# Substitutions in a minibinder against an SSI family proteinase inhibitor

The target is an SSI family serine proteinase inhibitor from Glycomycetaceae.

Target sequence: MIKQITKTVTALSITIMAVLAVGNSAAASPTDEEAFGLMLLEVVKNDGTVVSAVLDCPPELSASGHPEAEASCSQLIGANGYVSDIEPASDTACTMHLEPTTVRMTGIWNGEFRQYEETHSNPCVAITTTGGNLFSFIN

Starting binder: MSEFEREFEEIAREFEAVRRKVREGAGTRRELIVELKGVMVKLIALMSEFLDEVTDEEEEAFNELNDEQYGLLKELRQ

Backbone model:
Amino acid sequence: MIKQITKTVTALSITIMAVLAVGNSAAASPTDEEAFGLMLLEVVKNDGTVVSAVLDCPPELSASGHPEAEASCSQLIGANGYVSDIEPASDTACTMHLEPTTVRMTGIWNGEFRQYEETHSNPCVAITTTGGNLFSFIN
Amino acid sequence: MSEFEREFEEIAREFEAVRRKVREGAGTRRELIVELKGVMVKLIALMSEFLDEVTDEEEEAFNELNDEQYGLLKELRQ
Repeated sequence: MIKQITKTVTALSITIMAVLAVGNSAAASPTDEEAFGLMLLEVVKNDGTVVSAVLDCPPELSASGHPEAEASCSQLIGANGYVSDIEPASDTACTMHLEPTTVRMTGIWNGEFRQYEETHSNPCVAITTTGGNLFSFIN
Repeated sequence: MSEFEREFEEIAREFEAVRRKVREGAGTRRELIVELKGVMVKLIALMSEFLDEVTDEEEEAFNELNDEQYGLLKELRQ
């Protein structure tokens, strides 16, 4: 038994008029053909130093400077903007040393807020566990 | 006034300046998109800094401004 969840909030909602076949769709709006993301990426190193980068999807900002912007956007698209759903990189062997590394993403994915934060045992694990690209700018 | 509120109000003023430029046609579409994304990043960074400290009212204000910024971005991208 699935209940329809209808919530009235004061938040503004933008509904895009869709040209859909009559009686075919219960979707509130059309699917955007291209995903949009705007993300602040942060890495807190073991010494407390914070390194950051901006990632936009599709990559339009020349100032983002993300070294793997296209690959990172592709992985986020496949995960609907959820970092935890990105498949770990499979071809990297990490050392087992302890060098705690916190990675964080805060941003907007298709108009919705996204936030991710996780502390990993070392930088290699932090990068590989999140797909190998998103936090590759640590260096 | 809290540090969040002070910074939020500044970002809101910057957004209104961009909205005015769009309304007046003061720049190319690409220039306005870049400027708008810059303001959107400031709002994202503010939320990242204060995520664990925001009140329900501040979170609602964030959501309202975010919706307005995203709506304008969609208008510019069409």

All structures and outcomes described here are computed rather than measured.

## 1. M40F/E64D

M40F/E64D is predicted to render the binder much less sticky than the starting design, which remains the template (the best design so far). In helix 2, Met40 lies against target Phe36 and Leu38, whereas Phe40 gives up Phe36 and reaches Ile108. Binder position 64 makes no lasting contact, so the rigid ring at 40 is the likelier cause.

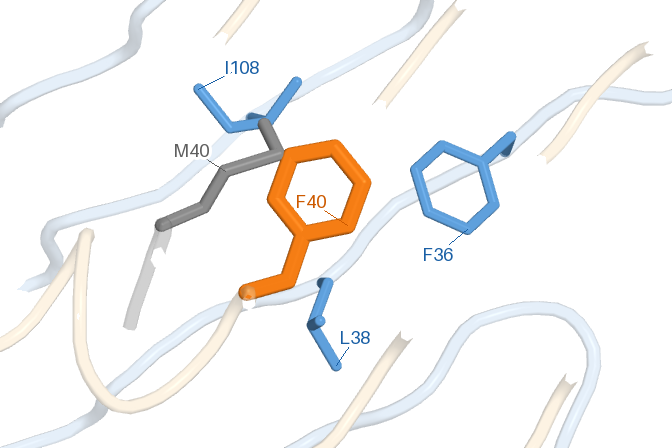
M40F beside target Phe36, Leu38 and Ile108, with the old side chain gray, the new one orange and target residues blue. In every panel, a dashed line is a polar contact in that particular model; only those that persist from model to model count as bonds in the text.

## 2. M40A/D67N

If we introduce M40A/D67N, we see looser predicted binding, and the template stays. Ala40 only grazes target Leu38, and Asn67 in helix 3 brushes target Gly111. Lost hydrophobic coverage at position 40 probably outweighs a new contact between binder Lys37 and target Asp56.

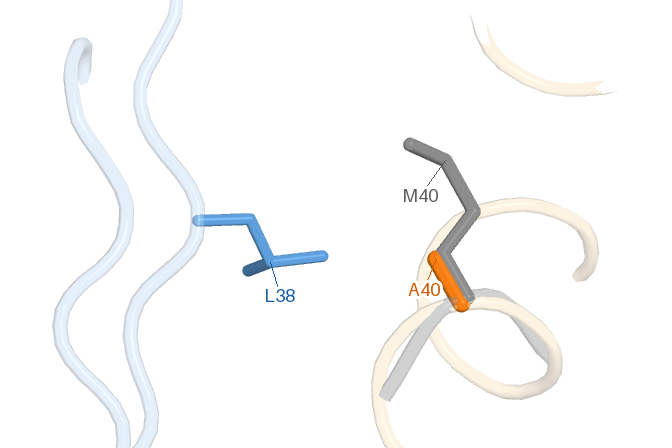
M40A near target Leu38, with the old binder overlaid on the new pose.

## 3. E59F

Relative to the template, E59F is predicted to bind better and is carried forward. Glu59 in helix 3 has no steady partner, but Phe59 meets target Phe113. The pose shifts and binder Lys37 leaves target Leu38, yet the added aromatic packing appears to more than compensate.

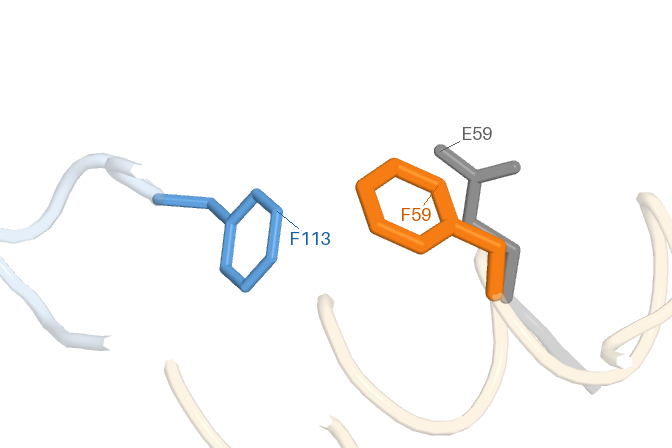
E59F with target Phe113, the old binder overlaid on the new pose.

## 4. F62V

Adding F62V is expected to weaken binding, and it is rejected. Phe62 in helix 3 also rests on target Phe113, which valine seems too short to reach. Binder Lys37 regains target Leu38, apparently without making up the loss.

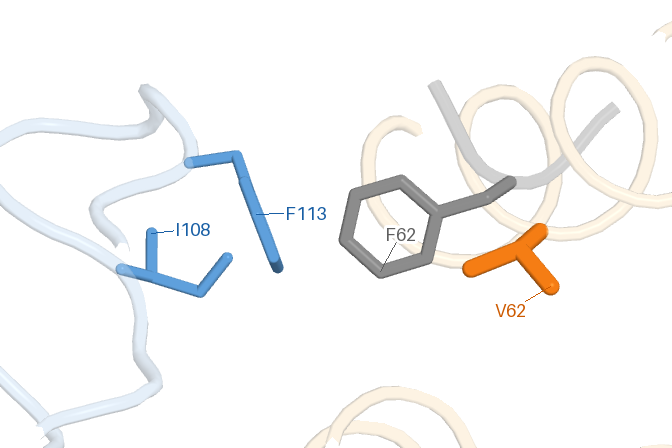
F62V near target Ile108 and Phe113.

## 5. S48A/F59L

The predicted consequence of S48A/F59L for complex formation is a loss, so the template stands. Ser48 in helix 2 hydrogen-bonds to target Glu42 and Thr106, while Ala48 retains only packing against Thr106. Leu59 loses target Phe113. Either change could be responsible.

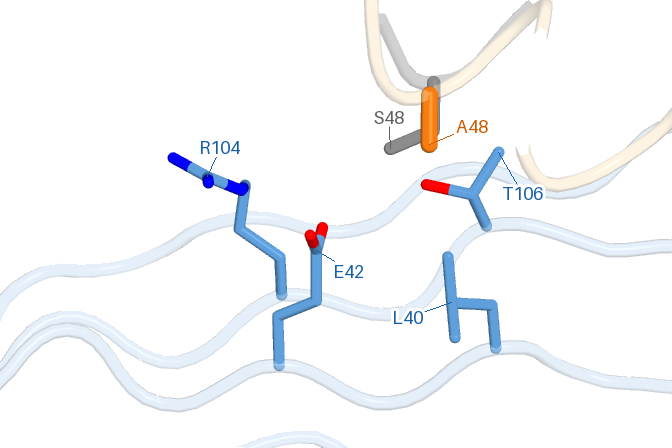
S48A among target Leu40, Glu42, Arg104 and Thr106.

## 6. R77I

R77I renders the binder no more or less sticky in the prediction and is not kept. Near the end of helix 3, the template's Arg77 forms a salt bridge with target Glu60. Ile77 has no steady partner and the pose shifts, suggesting that this ion pair contributes little.

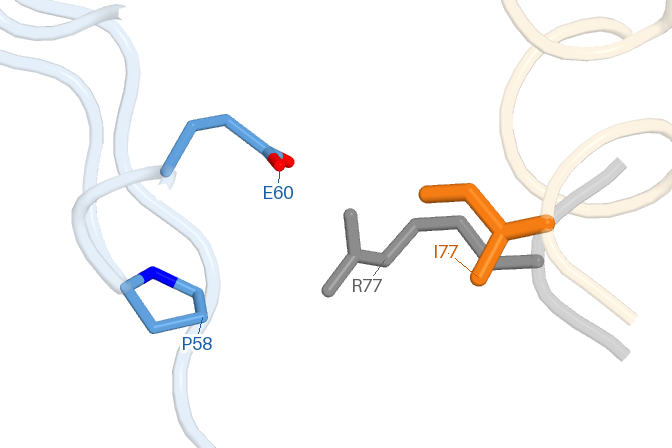
R77I near target Pro58 and Glu60.

## 7. F59L/Y70H

With F59L/Y70H, we see far looser predicted binding, and both are discarded. Leu59 again loses target Phe113, and the pose moves. His70 in helix 3 keeps the contacts of Tyr70 with target Phe36, Asn110 and Gly111. Its smaller, more polar ring may fit them less well, but the contacts alone do not explain so large a drop.

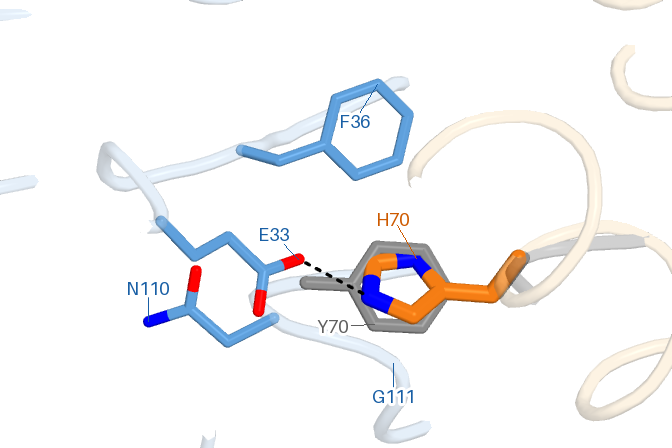
Y70H with target Phe36, Asn110 and Gly111, the old binder overlaid on the new pose.

## 8. R30Q/K74L

R30Q/K74L is computed to be equivalent to the template, which stays. Neither Arg30 in helix 2 nor Lys74 in helix 3 engages the target steadily. In the shifted pose, Gln30 just skims target Glu60 and Leu74 remains free, so both positions appear peripheral.

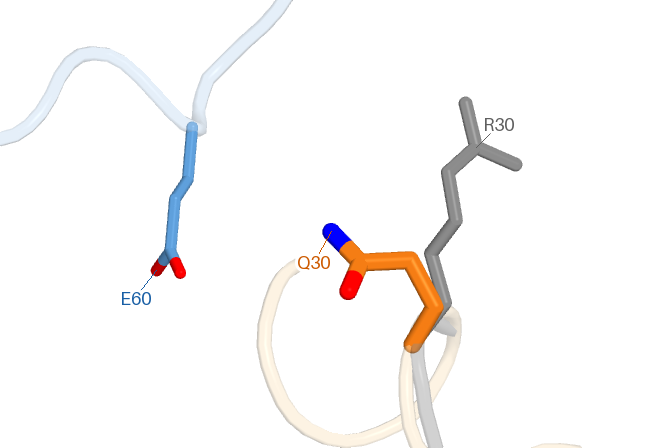
R30Q near target Glu60, with the old binder overlaid on the new pose.

## 9. I44N/L51H

Adding I44N/L51H is expected to make binding weaker, and the variant is dropped. Ile44 in helix 2 covers target Leu38, Thr106, Gly107 and Ile108. Asn44 hydrogen-bonds to the Leu38 backbone but packs only against Thr106 and Gly107. In the binder's loop, Leu51 contacts target Phe113 and Gln115, whereas His51 merely grazes Gln115 and Glu117. The pose shifts and binder Asn66 loses its hydrogen bond to target Gly111, leaving several possible causes.

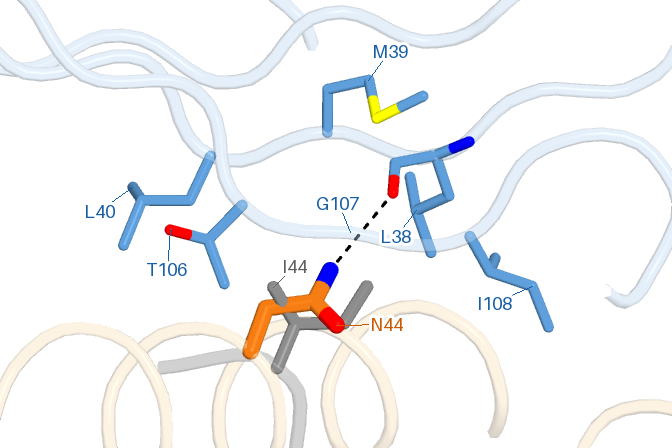
I44N over target Leu38, Thr106, Gly107 and Ile108.

## 10. G38N/I44S

For G38N/I44S, the modelled result is a loss in complex formation, and the template is retained. The pose moves, and Ser44 holds only target Thr106. Binder position 38 in helix 2 has no steady contact before or after, so the small polar residue at 44 probably leaves a largely hydrophobic patch underfilled.

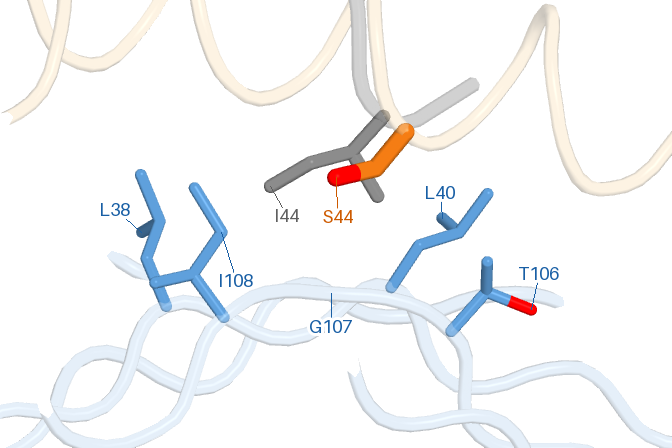
G38N/I44S at binder position 44, with target Leu38, Thr106, Gly107 and Ile108.

## 11. R77L

R77L leaves the binder's predicted stickiness unchanged and is not adopted. Like isoleucine, Leu77 gives up the salt bridge to target Glu60 and finds no replacement as the pose shifts. The charge again seems dispensable.

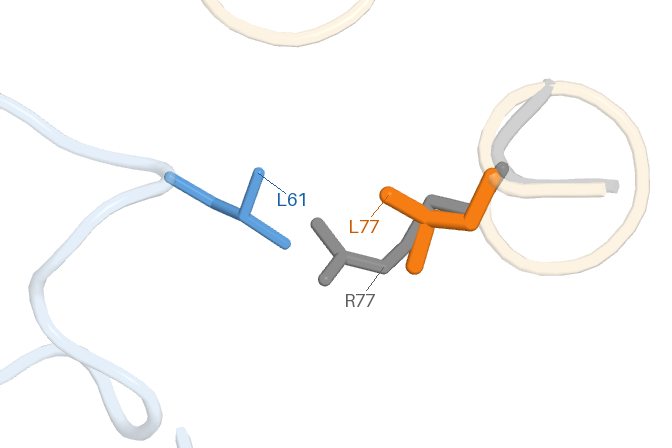
R77L near target Leu61, with the old binder overlaid on the new pose.

## 12. E49D

If we introduce E49D, predicted binding holds steady, and the template stays. Glu49 in helix 2 has no lasting partner, while Asp49 sits close to target Glu42. The like charges could repel, but no penalty is evident.

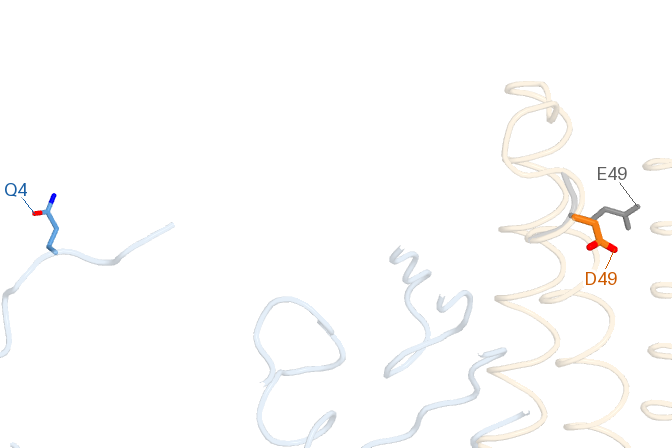
E49D near target Gln4.

## 13. R30M/I44Y

Against the template, R30M/I44Y is predicted to be equivalent and is not kept. Met30, like Arg30, makes no steady contact, and Tyr44 preserves Ile44's packing on target Leu38, Thr106, Gly107 and Ile108. As the pose adjusts, binder Met40, Leu51 and Asn66 lose some packing while Lys37 and Tyr70 gain some. A large ring thus appears tolerated at 44.

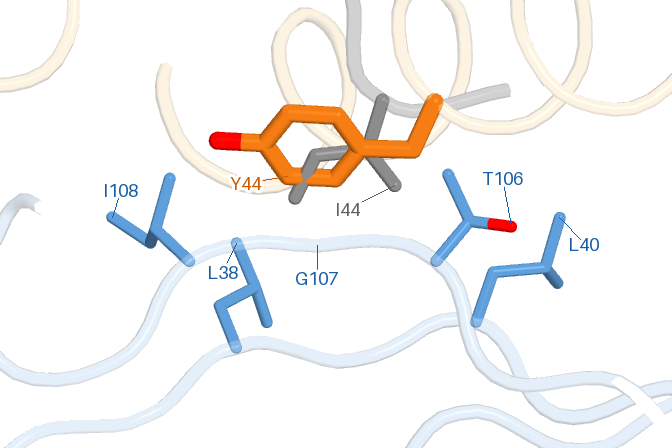
I44Y over target Leu38, Thr106, Gly107 and Ile108.

## 14. G71A

Adding G71A is expected to make no difference to binding, and the template is unchanged. Alanine generally favors a helix more than glycine does, but although the pose shifts, neither residue engages the target from this helix 3 position.

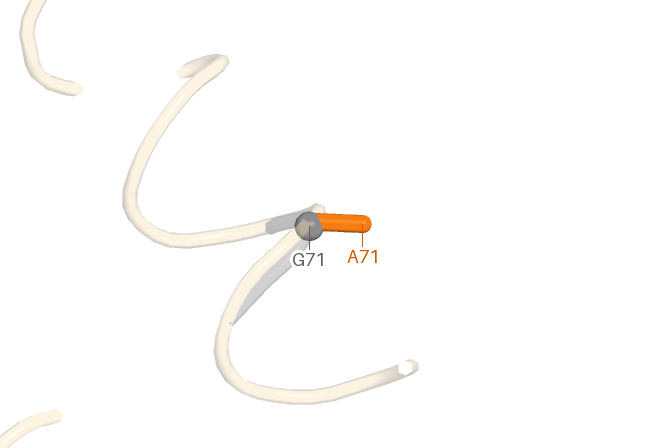
G71A, with the old binder overlaid on the new pose and no target residue close enough to draw.

## 15. L51T

L51T has no predicted consequence for complex formation and is not carried forward. In a shifted pose, Thr51 loses target Phe113 but still packs against Gln115 and adds a hydrogen bond to it. The polar contact may offset the lost hydrophobic one.

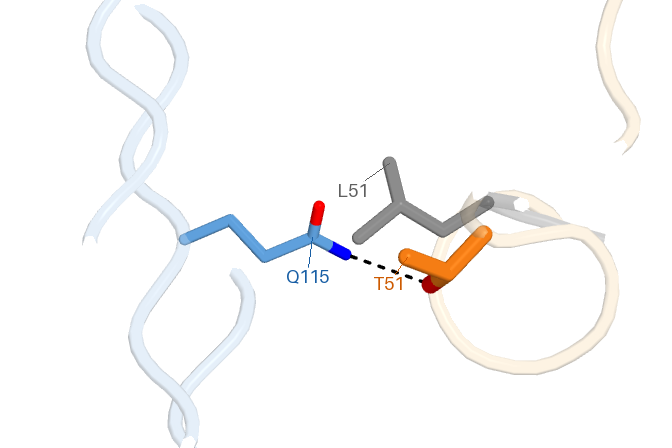
L51T with target Gln115, the old binder overlaid on the new pose.

## 16. N66H

N66H is predicted to render the binder far less sticky and is rejected. Asn66 in helix 3 packs against target Ile108 and hydrogen-bonds to the backbone of target Gly111. His66 keeps the packing but loses the bond, and the pose moves. The bulkier ring probably cannot reproduce the amide's geometry against this target loop.

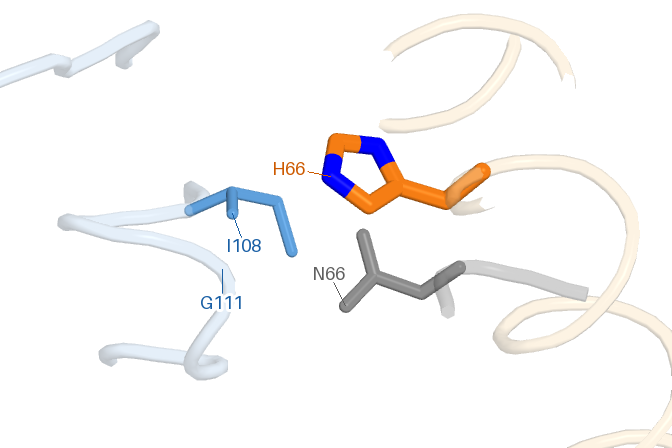
N66H beside target Ile108 and Gly111.

## 17. I33R/S48R

If we introduce I33R/S48R, we see tighter predicted binding, and this variant becomes the template. In helix 2, Ile33 hardly reaches target Glu60, whereas Arg33 packs against it and forms a salt bridge. Binder Val34 now contacts Glu60 too. Arg48 trades the serine's hydrogen bonds for a salt bridge with target Glu42 and lies along Glu42, Arg104 and Thr106, despite the like charge of Arg104. Charge pairing plausibly explains the gain, but neither substitution is tested alone.

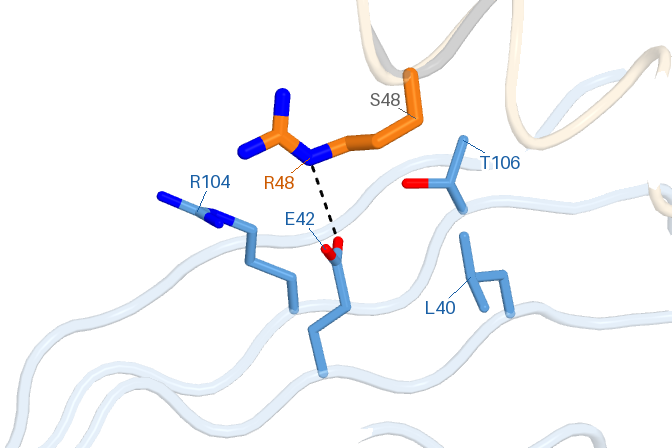
S48R among target Glu42, Arg104 and Thr106, with the old binder overlaid on the new pose.

## 18. V34L

V34L is computed to match the template and is not adopted. Both side chains pack from helix 2 against target Glu60 and Leu61, so the extra carbon appears to add little.

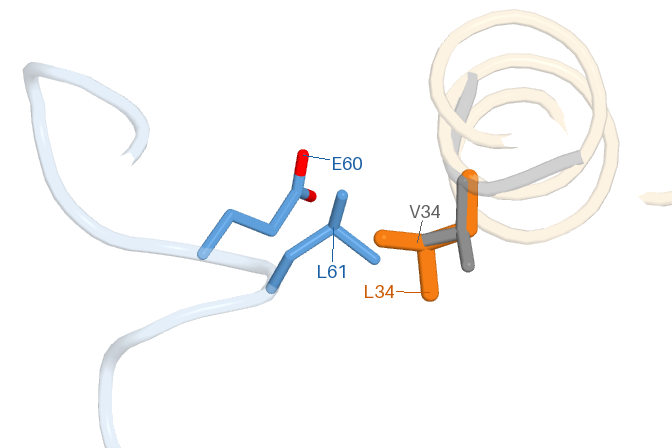
V34L beside target Glu60 and Leu61.

## 19. M47L

Adding M47L is expected to leave binding no different, and the template stays. Met47 and Leu47 in helix 2 both contact target Phe113, which seems to accept either hydrophobic shape.

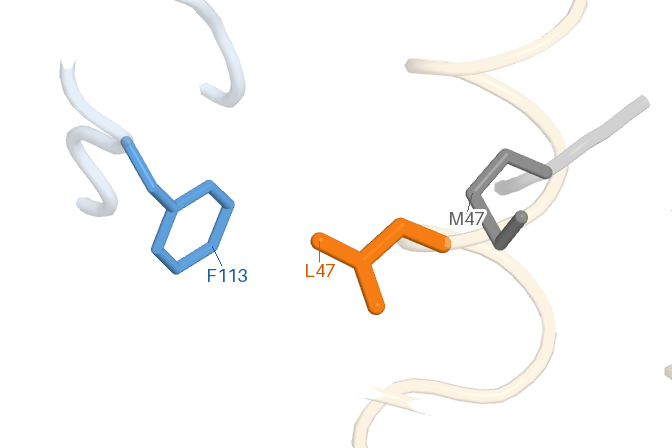
M47L beside target Phe113.

## Final design

The best design carries I33R/S48R/E59F and is predicted to bind better than the start, with a confidently modelled interface. In this model, Phe59 also touches target Lys7, and the backbones of binder Glu53 and Val54 hydrogen-bond to target Lys3.

Final binder: MSEFEREFEEIAREFEAVRRKVREGAGTRRELRVELKGVMVKLIALMREFLDEVTDEEFEAFNELNDEQYGLLKELRQ

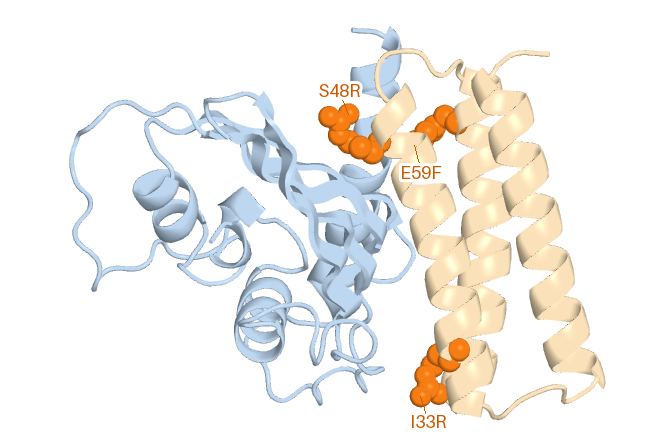
The final complex, with the target pale blue, the binder pale orange and side chains that differ from the start as orange spheres.

## What the target wants from a binder

The predictions favor hydrophobic coverage of the target's strands and adjoining loops. Target Phe113 is best served by phenylalanine at binder positions 59 and 62, with methionine or leucine at 47. The patch spanning target Phe36, Leu38 and Ile108 appears to suit Met40, isoleucine or tyrosine at 44, and Tyr70, though these preferences come from paired substitutions.

Among polar contacts, the predictions favor Asn66 bonded to the target Gly111 backbone, and Arg33 and Arg48 together, facing target Glu60 and Glu42. Binder Lys37 pairs with target Asp56 and Glu60, and Val41 packs on target Leu38 and Val54, but neither is varied. Binder positions 30, 34, 49, 71, 74 and 77 tolerate the changes tried, as does position 51 with threonine.

The clearest things to avoid are histidine at 66 and valine at 62. Less certainly, the predictions disfavor alanine or phenylalanine at 40, small polar residues at 44, leucine at 59 and histidine at 70.